# A minibinder against Parvarchaeum uroporphyrin-III C-methyltransferase

The binder covered a largely basic surface of uroporphyrin-III C-methyltransferase from Parvarchaeum, where a loop bearing a tryptophan lay next to a helix bearing arginine and lysine.

Target sequence, possibly one domain of the protein: MIEIARVYNHKHDDFSILVDRVWPRGLKKQDVMADLWARDIAPSNQLRKWFSHDETKWKEFRTRYIKELSSKENLSRLKEIKELEKKHVKITLLFGAKNEKYNQAVVLKSVLDKMK

Starting binder, 67 residues: DEEYDVLYRILTFLKRLAISYIENGEIEEGKEVLDILLDISEEIGDEYDELIDMYHEVEDFYYENKN

A model of the two together, with the target as the first chain:
């Protein structure tokens, strides 16, 4: 089972994966209780610069991010996350963004839920 | 720590520059500096986590003032 949560709201009871490319605002390394930082699965800096938190671009952002996830490197990382889900039964993807509806973790969850 | 001090000075300069551009209505120039801050912040990773707050501060300022 894949869940998503803001890194600031995280309970430390599930295997957790931070999926931000840039370190979260206001947190020290020891205060973020993520089991893994998978920064390389996050949207590229080019895509993030283009999106610039502009909700009117959400549908295109989702399409372009899913395309980025189809690379060999990202598919390998996605498979690793699926194996961690099988091992831990439940994992939580952590994100820093205030917008809980339009962020990369929402897209990642949708992709991972469709993988075997 | 020499690397920390260099990064602190660079980030402080870029933060001030971006905010100045935005305050003067030069929104596109401010965005260009913000994009540089993003690239530097990614390279820092979690090594100097407190320095990353300067990027986030400028990002918030840009979003609040770009219109």
């Amino acid at each position: 089972m894949i869940e998503i949560a803001r890194v600031y709201n995280h309970k430390h009871d599930d295997f957790s994966i931070l999926v931000d490319r840039v370190w979260p605002r206001g947190l020290k390394k020891q205060d973020v209780m993520a089991d893994l930082w998978a920064r390389d699965i996050a949207p590229s800096n080019q895509l993030r610069k283009w999106f610039s938190h502009d909700e009117t671009k959400w549908k295109e952002f989702r399409t372009r991010y899913i395309k980025e996830l189809s690379s060999k490197e990202n598919l390998s990382r996605l498979k690793e996350i699926k194996e961690l889900e099988k091992k831990h039964v439940k994992i939580t993807l952590l994100f820093g963004a205030k917008n809980e509806k339009y962020n990369q973790a929402v897209v990642l969850k949708s992709v991972l839920d469709k993988m075997k | 720590d020499e690397e920390y001090d260099v990064l602190y000075r660079i980030l402080t300069f870029l933060k001030r520059l971006a905010i100045s551009y935005i305050e003067n209505g030069e929104i596109e120039e401010g965005k260009e500096v913000l994009d540089i801050l993003l690239d530097i912040s990614e390279e820092i990773g979690d090594e100097y986590d407190e320095l990353i707050d300067m990027y986030h501060e400028v990002e918030d300022f840009y979003y609040e003032n770009k219109n």

In the starting model, the binder's helix 2 lay against target R21, R39, N45 and K49. Its connecting loop and helix 3 followed the target loop from V22 to K29 and reached as far as target H53. The structures and effects on binding described here were computed, so they are plausible guesses and not measurements.

Edits are always to the binder. Each variant was built on the running best and compared with it, beginning with the starting design.

## The target's W23 loop

D49T, in helix 3, was expected to help. The aspartate had rested against target W23 and K28 and hydrogen-bonded to the backbone of target K29, while the threonine kept only the contact with W23. A small, neutral side chain with a methyl group may have suited the tryptophan ring well enough to outweigh the lost bond. D49T was carried forward.

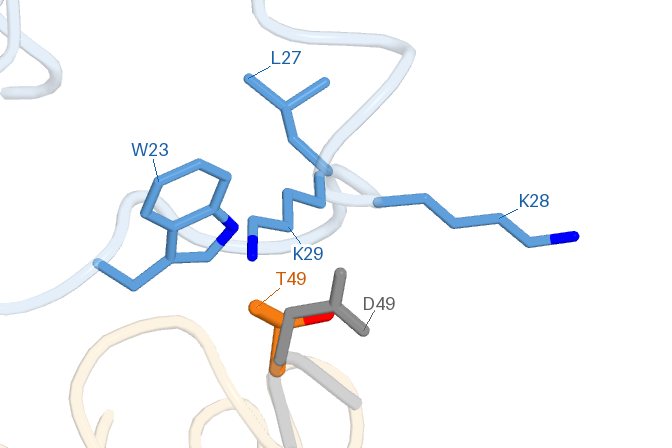
D49T beside target W23, L27, K28 and K29, with the old side chain in gray, the new one in orange and target residues in blue. Only one of the repeated predictions is pictured each time, with dashes for its possible hydrogen bonds; the discussion ignores those that don't recur across predictions.

For D46V, in the loop between helices 2 and 3, the predicted effect was strongly negative. D46 had nestled against target W23, K29 and W37 and formed a salt bridge with K29. With valine, the binder could not be placed reliably on the target. Valine branches close to the backbone, which may have been awkward in this turn, and the edit was dropped.

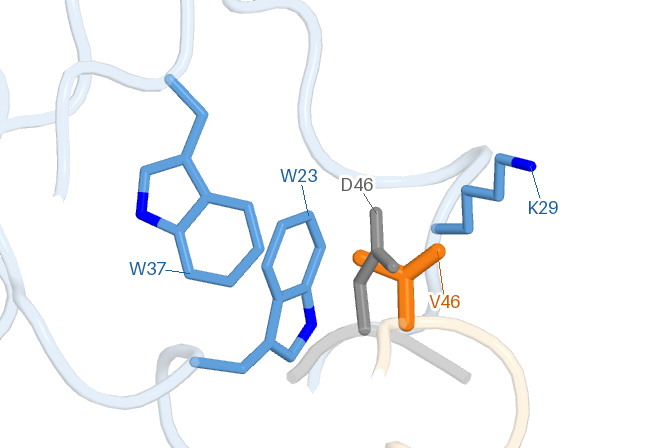
D46V with target W23, K29 and W37.

D53S, in helix 3, came out behind in the prediction and was not kept. D53 had hydrogen-bonded to the backbone of target G26, and the serine variant gave no trustworthy binding arrangement. Serine is shorter and uncharged, so it was probably a poor substitute for a carboxylate reaching toward the loop.

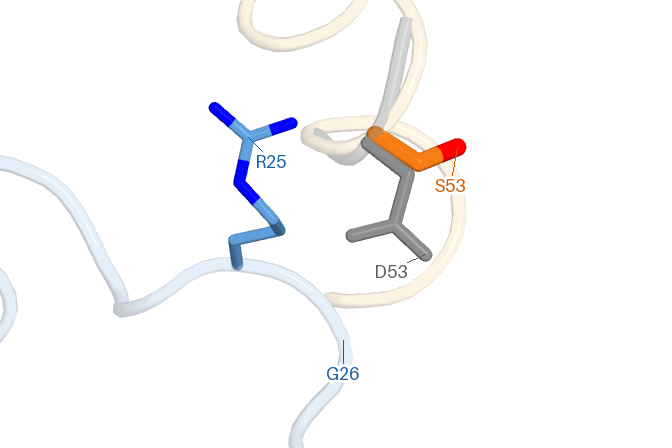
D53S with target R25 and G26.

## The target's N45 helix and the adjoining loop

D35E+L38P+E42P, all in helix 2, was expected to hurt badly. Binder D35 had lain against target K49, and L38 against target N45, R48 and K49. E42 had made a salt bridge with target R21 and hydrogen bonds to target R39 and N45. The variant had no dependable docked structure and was discarded. Proline lacks the backbone NH that a helix needs, making the prolines likely culprits, although no edit was tested alone.

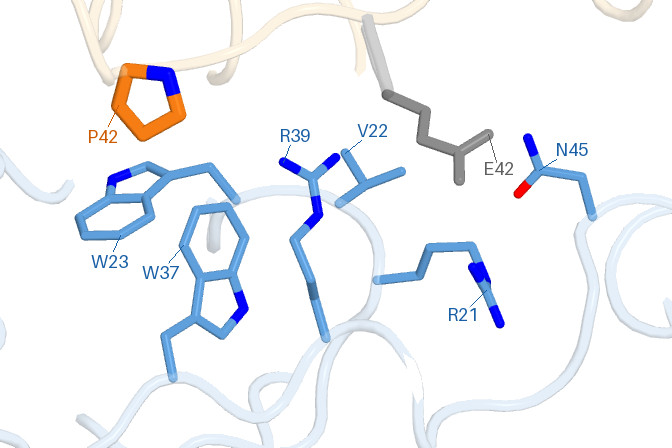
E42P, with the variant laid onto the earlier design's pose, near target R21, V22, W23, W37, R39 and N45.

T49H had a negative predicted effect. The threonine's contact with target W23 gave way to a model in which the binder's position was uncertain. Histidine is bulkier than either threonine or the original aspartate and may not have fitted beside the loop. The running best kept T49.

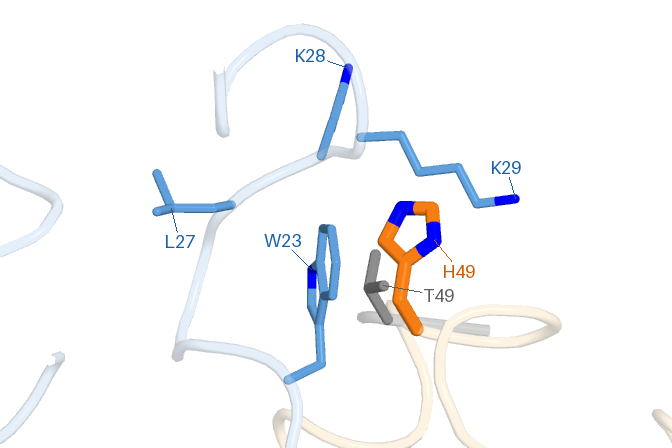
T49H with target W23, L27, K28 and K29.

L38M came out ahead in the prediction and joined the running best. Methionine lay against target N45, R48 and K49, just as leucine had, while binder E59 lost its salt bridge to target R48. The contacts did not explain the gain. Possibly the flexible, unbranched side chain settled more easily along the nonpolar stems of the arginine and lysine.

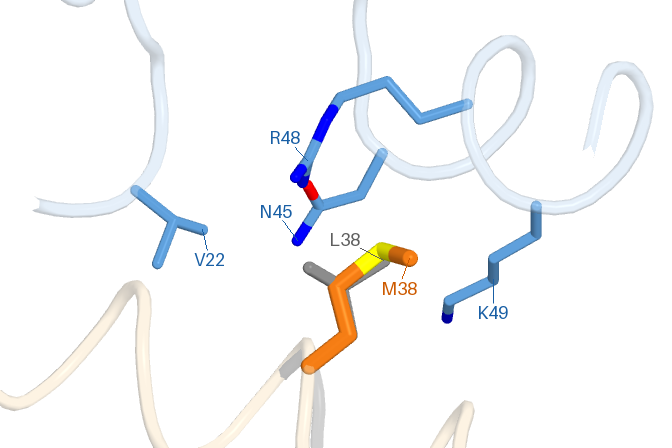
L38M with target V22, N45, R48 and K49.

## Target G26 and the W23–W37 patch

D53G was expected to hurt and was set aside. The hydrogen bond to the backbone of target G26 disappeared, and glycine made no lasting contact in its place. Glycine also tends to destabilize helices, but serine had fared worse than aspartate too, which suggested that the aspartate itself mattered.

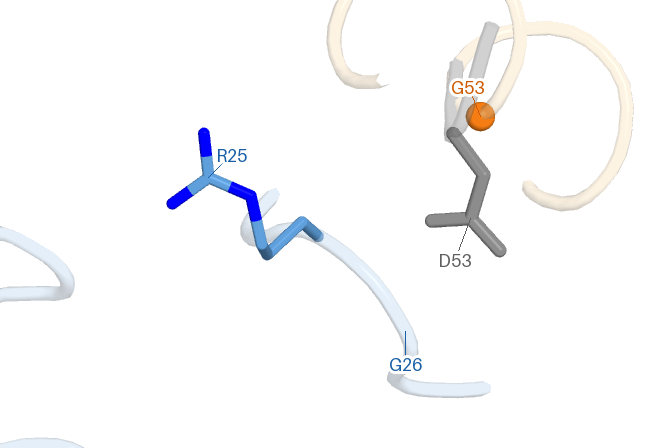
D53G with target R25 and G26.

The predicted effect of D35F+D46A+I52V was positive, and all three edits were carried forward. F35 took over the contact with target K49, offering a broad ring to the lysine's carbon chain. A46 still sat against target W23, K29 and W37, without the salt bridge. In helix 3, V52 only grazed target V22 and W23, whereas isoleucine had rested on W23. Binder K31 also lost its hydrogen bond to the backbone of target K49. This variant alone could not show which edit was responsible.

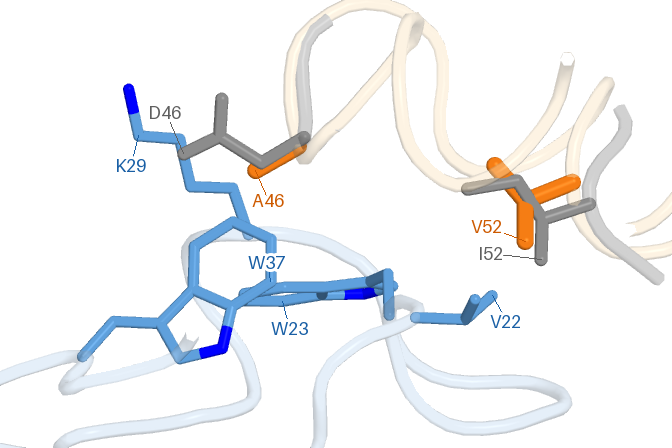
D46A and I52V with target V22, W23, K29 and W37.

Reverting the loop with A46D came out about level in the prediction, so A46 stayed. Aspartate kept the same neighbors and restored the salt bridge to target K29. Binder V52 also settled onto target W23, and Y55 gained a hydrogen bond to target R48. The salt bridge therefore seemed dispensable, and the preceding gain probably came from D35F, I52V or both. Since alanine served as well as aspartate, valine's earlier trouble was more likely one of shape than of lost charge.

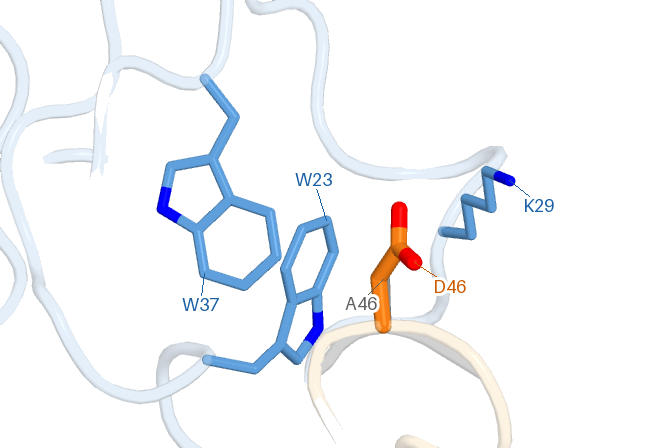
A46D with target W23, K29 and W37.

## Around target V22 and R25

A46M+Y55E+H56K came out far behind in the prediction and was dropped. M46 touched target W37 and R39, having left W23 and K29. In helix 3, E55 exchanged the tyrosine's contact with target V22 for a salt bridge to target R48. H56 had hydrogen-bonded to the backbone of target W23 and R25. K56 lay against target V22 and R25 without those bonds and brought its positive charge close to R48.

Among other shifts, binder E59 lost a salt bridge to target R25, while E57 came to touch that arginine. Charge repulsion, lost backbone bonds and extra bulk in the turn were all plausible costs, but they could not be separated.

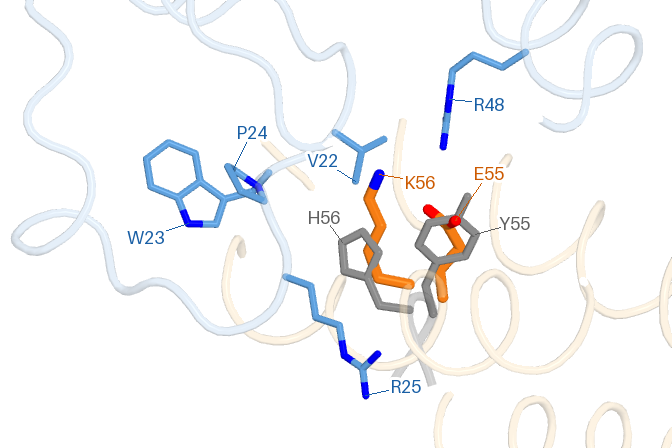
H56K and Y55E with target V22, W23, P24, R25 and R48.

S41D+E43Y+D60N was expected to hurt greatly and was not adopted. In helix 2, S41 had only brushed target V22, and D41 pressed against it, putting a charge beside a nonpolar group. E43 had been marginally in contact with target R39, and Y43 found no steady partner. In helix 3, N60 gave up the aspartate's salt bridge to target R25.

Some contacts formed elsewhere, but binder D39 lost its hydrogen bond to target N45, E42 its packing against target R21, and A46 its contact with target W23. The damage could not be assigned to one edit.

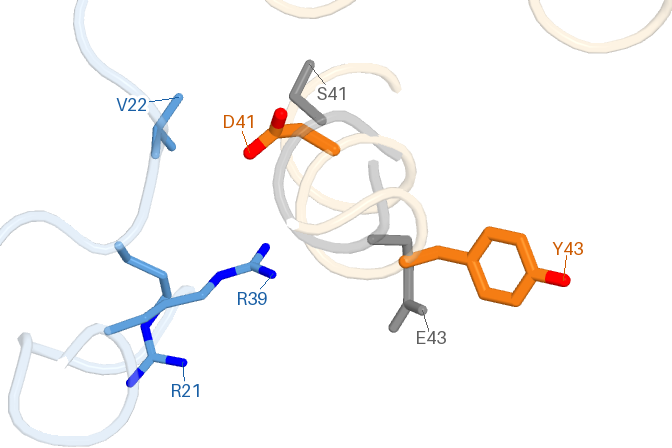
S41D and E43Y with target R21, V22 and R39.

S41Q by itself also had a strongly negative predicted effect. Like aspartate, glutamine made fuller contact with target V22 than serine had. Binder M38, V52 and Y55 gained interactions, but A46 came away from target W23 and K29. Both replacements at position 41 thus coincided with A46 leaving W23, suggesting that a larger polar side chain here disturbed the seating of the binder's loop. Serine was retained.

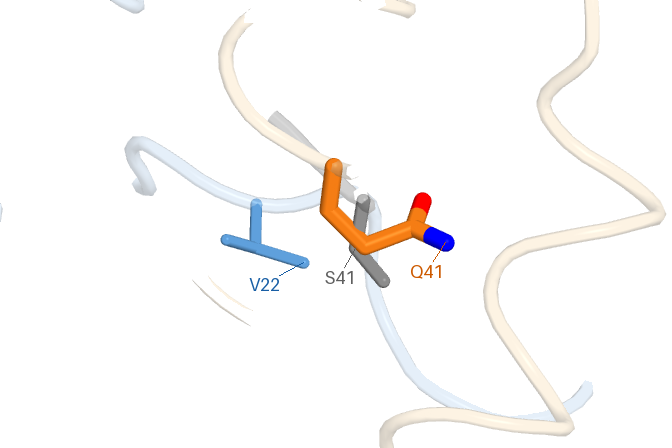
S41Q with target V22.

## The rim of the site, from target H53 to R39

Y63F, toward the end of helix 3, was expected to make little difference and was not kept. Phenylalanine lay against target S52 and H53 as tyrosine had, but lacked the hydrogen bond to the S52 backbone. The hydroxyl apparently added little to what the ring provided.

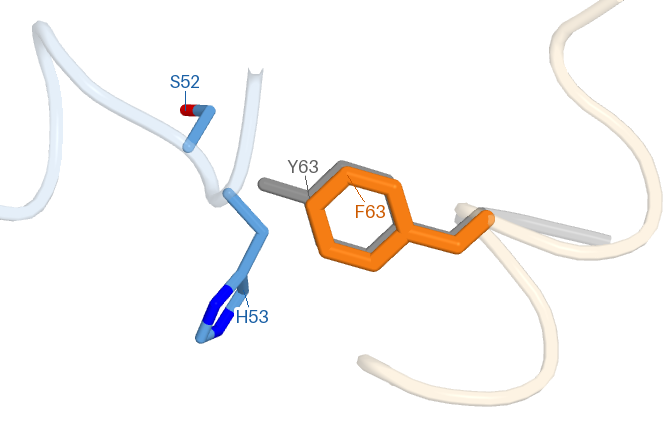
Y63F with target S52 and H53.

With A46Y+T49M+D60E, the predicted effect was heavily negative, and the running best stood. A46 and T49 had both sat against target W23, and D60 had paired with target R25. The variant could not be docked with confidence. Crowding beside the tryptophan would agree with the other results at positions 46 and 49, though the longer acid at position 60 could also have contributed.

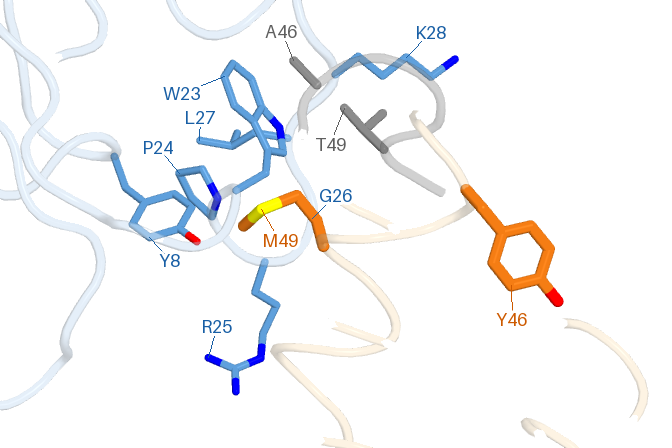
A46Y and T49M, with the variant laid onto the earlier design's pose, near target Y8, W23, P24, R25, G26, L27 and K28.

E42Y was expected to help and was carried forward. The salt bridge to target R21 and the hydrogen bond to target N45 were lost. Tyrosine instead lay against both R21 and target R39, preserved the backbone hydrogen bond to R39, and added a hydrogen bond to target D40. An aromatic ring can pack well against arginines while its hydroxyl bonds to an acid, and that combination may have been worth more than an exposed ion pair.

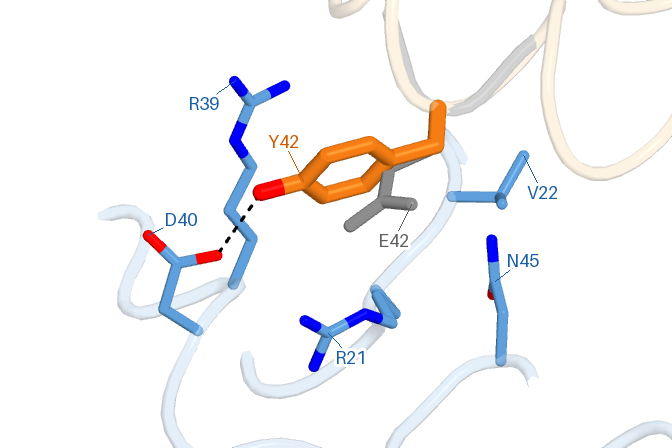
E42Y with target R21, V22, R39, D40 and N45.

## The binder's body and its helical contacts

V6I, in helix 1, had an essentially neutral predicted effect. Neither side chain was in steady contact with the target. Binder Y55 gained a hydrogen bond to target R48, which brought no evident benefit, and V6 stayed.

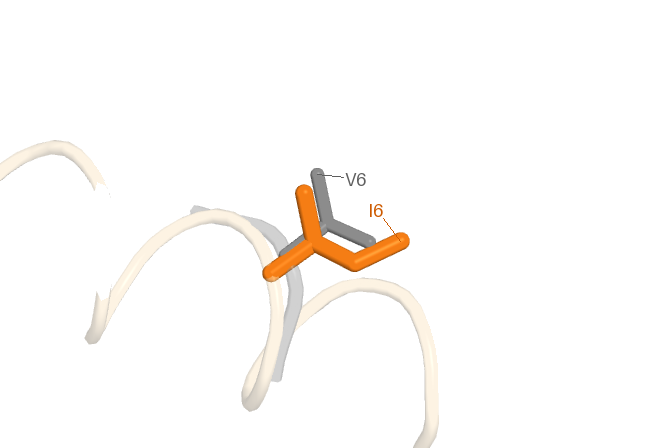
V6I, with no target residue close enough to be drawn.

F35N+H56Q+Y63H fell far behind in the prediction and was discarded. F35 had lain on target K49, H56 had bonded to the backbone of target W23 and R25, and Y63 had engaged target S52 and H53. No reliable complex emerged with the replacements. Altering these widely spaced contacts together may have removed too much support, but their individual shares remained unknown.

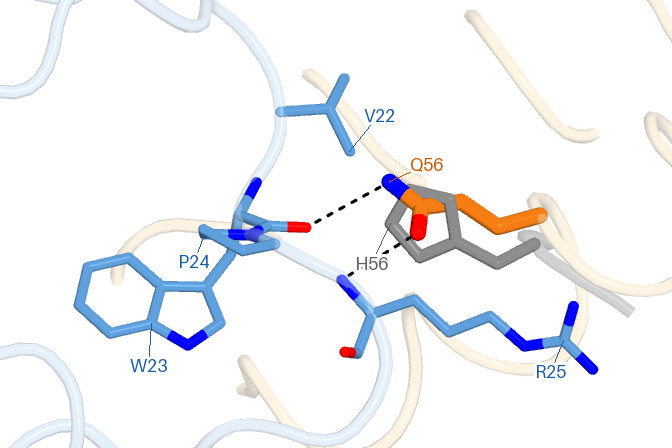
H56Q with target V22, W23, P24 and R25.

I22V+I27F+E28K came out ahead in the prediction and became the running best. Binder position 22, in helix 1, and positions 27 and 28, in helix 2, had no lasting target contact before or after. Nearby, binder K31 gained a hydrogen bond to target S52. The edits may have adjusted the binder's own packing or charge, but the contacts could not identify a cause.

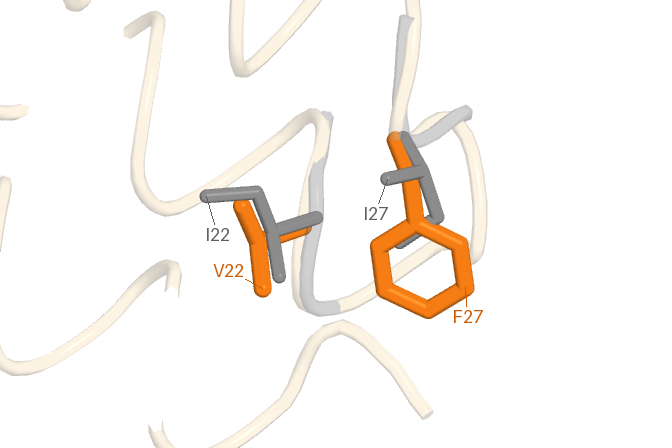
I22V and I27F, with no target residue close enough to be drawn.

## The whole interface

The best design overall carried I22V+I27F+E28K+D35F+L38M+E42Y+D46A+D49T+I52V. It came out far ahead of the starting design in the prediction, and its interface was modelled with confidence.

Final binder: DEEYDVLYRILTFLKRLAISYVENGEFKEGKEVLFILMDISYEIGAEYTELVDMYHEVEDFYYENKN

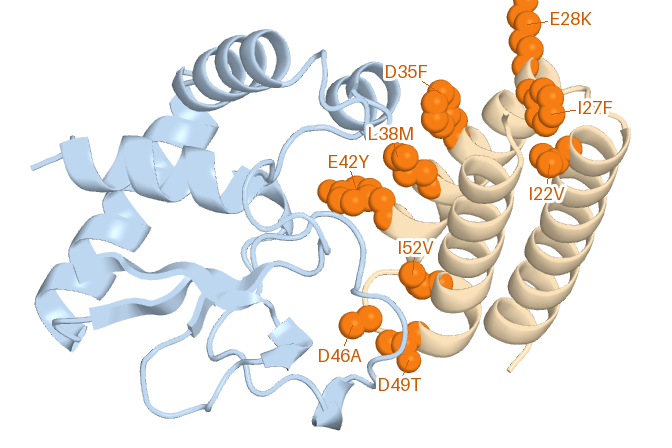
The whole final complex, with the target in pale blue, the binder in pale orange and side chains that differ from the start as orange spheres.

Along helix 2, the predictions favored side chains that packed against the target's long basic residues: methionine at binder position 38 against N45, R48 and K49, and tyrosine at 42 against R21 and R39, with a hydrogen bond to D40. Phenylalanine at 35 lay on target K49, though its benefit was never isolated. Binder D39 and K31 supplied polar contacts at this end of the site.

Near target V22 and W23, the predictions favored compact side chains: serine at binder position 41, alanine or aspartate at 46, and threonine at 49. Along helix 3, they favored aspartate at 53 for the backbone of target G26, and accepted either tyrosine or phenylalanine at 63 against target S52 and H53. Binder Y55 on target V22, H56 on the loop backbone, and E59 and D60 beside target R25 completed the interface, although none was varied alone.

The predictions argued against larger polar residues at 41, valine at 46, histidine at 49, and serine or glycine at 53. Less certainly, because they appeared only in combinations, they also disfavored prolines in helix 2, bulky residues at 46 and a positive charge near target R48. Despite the basic surface, a close fit often seemed to matter more in these models than another salt bridge.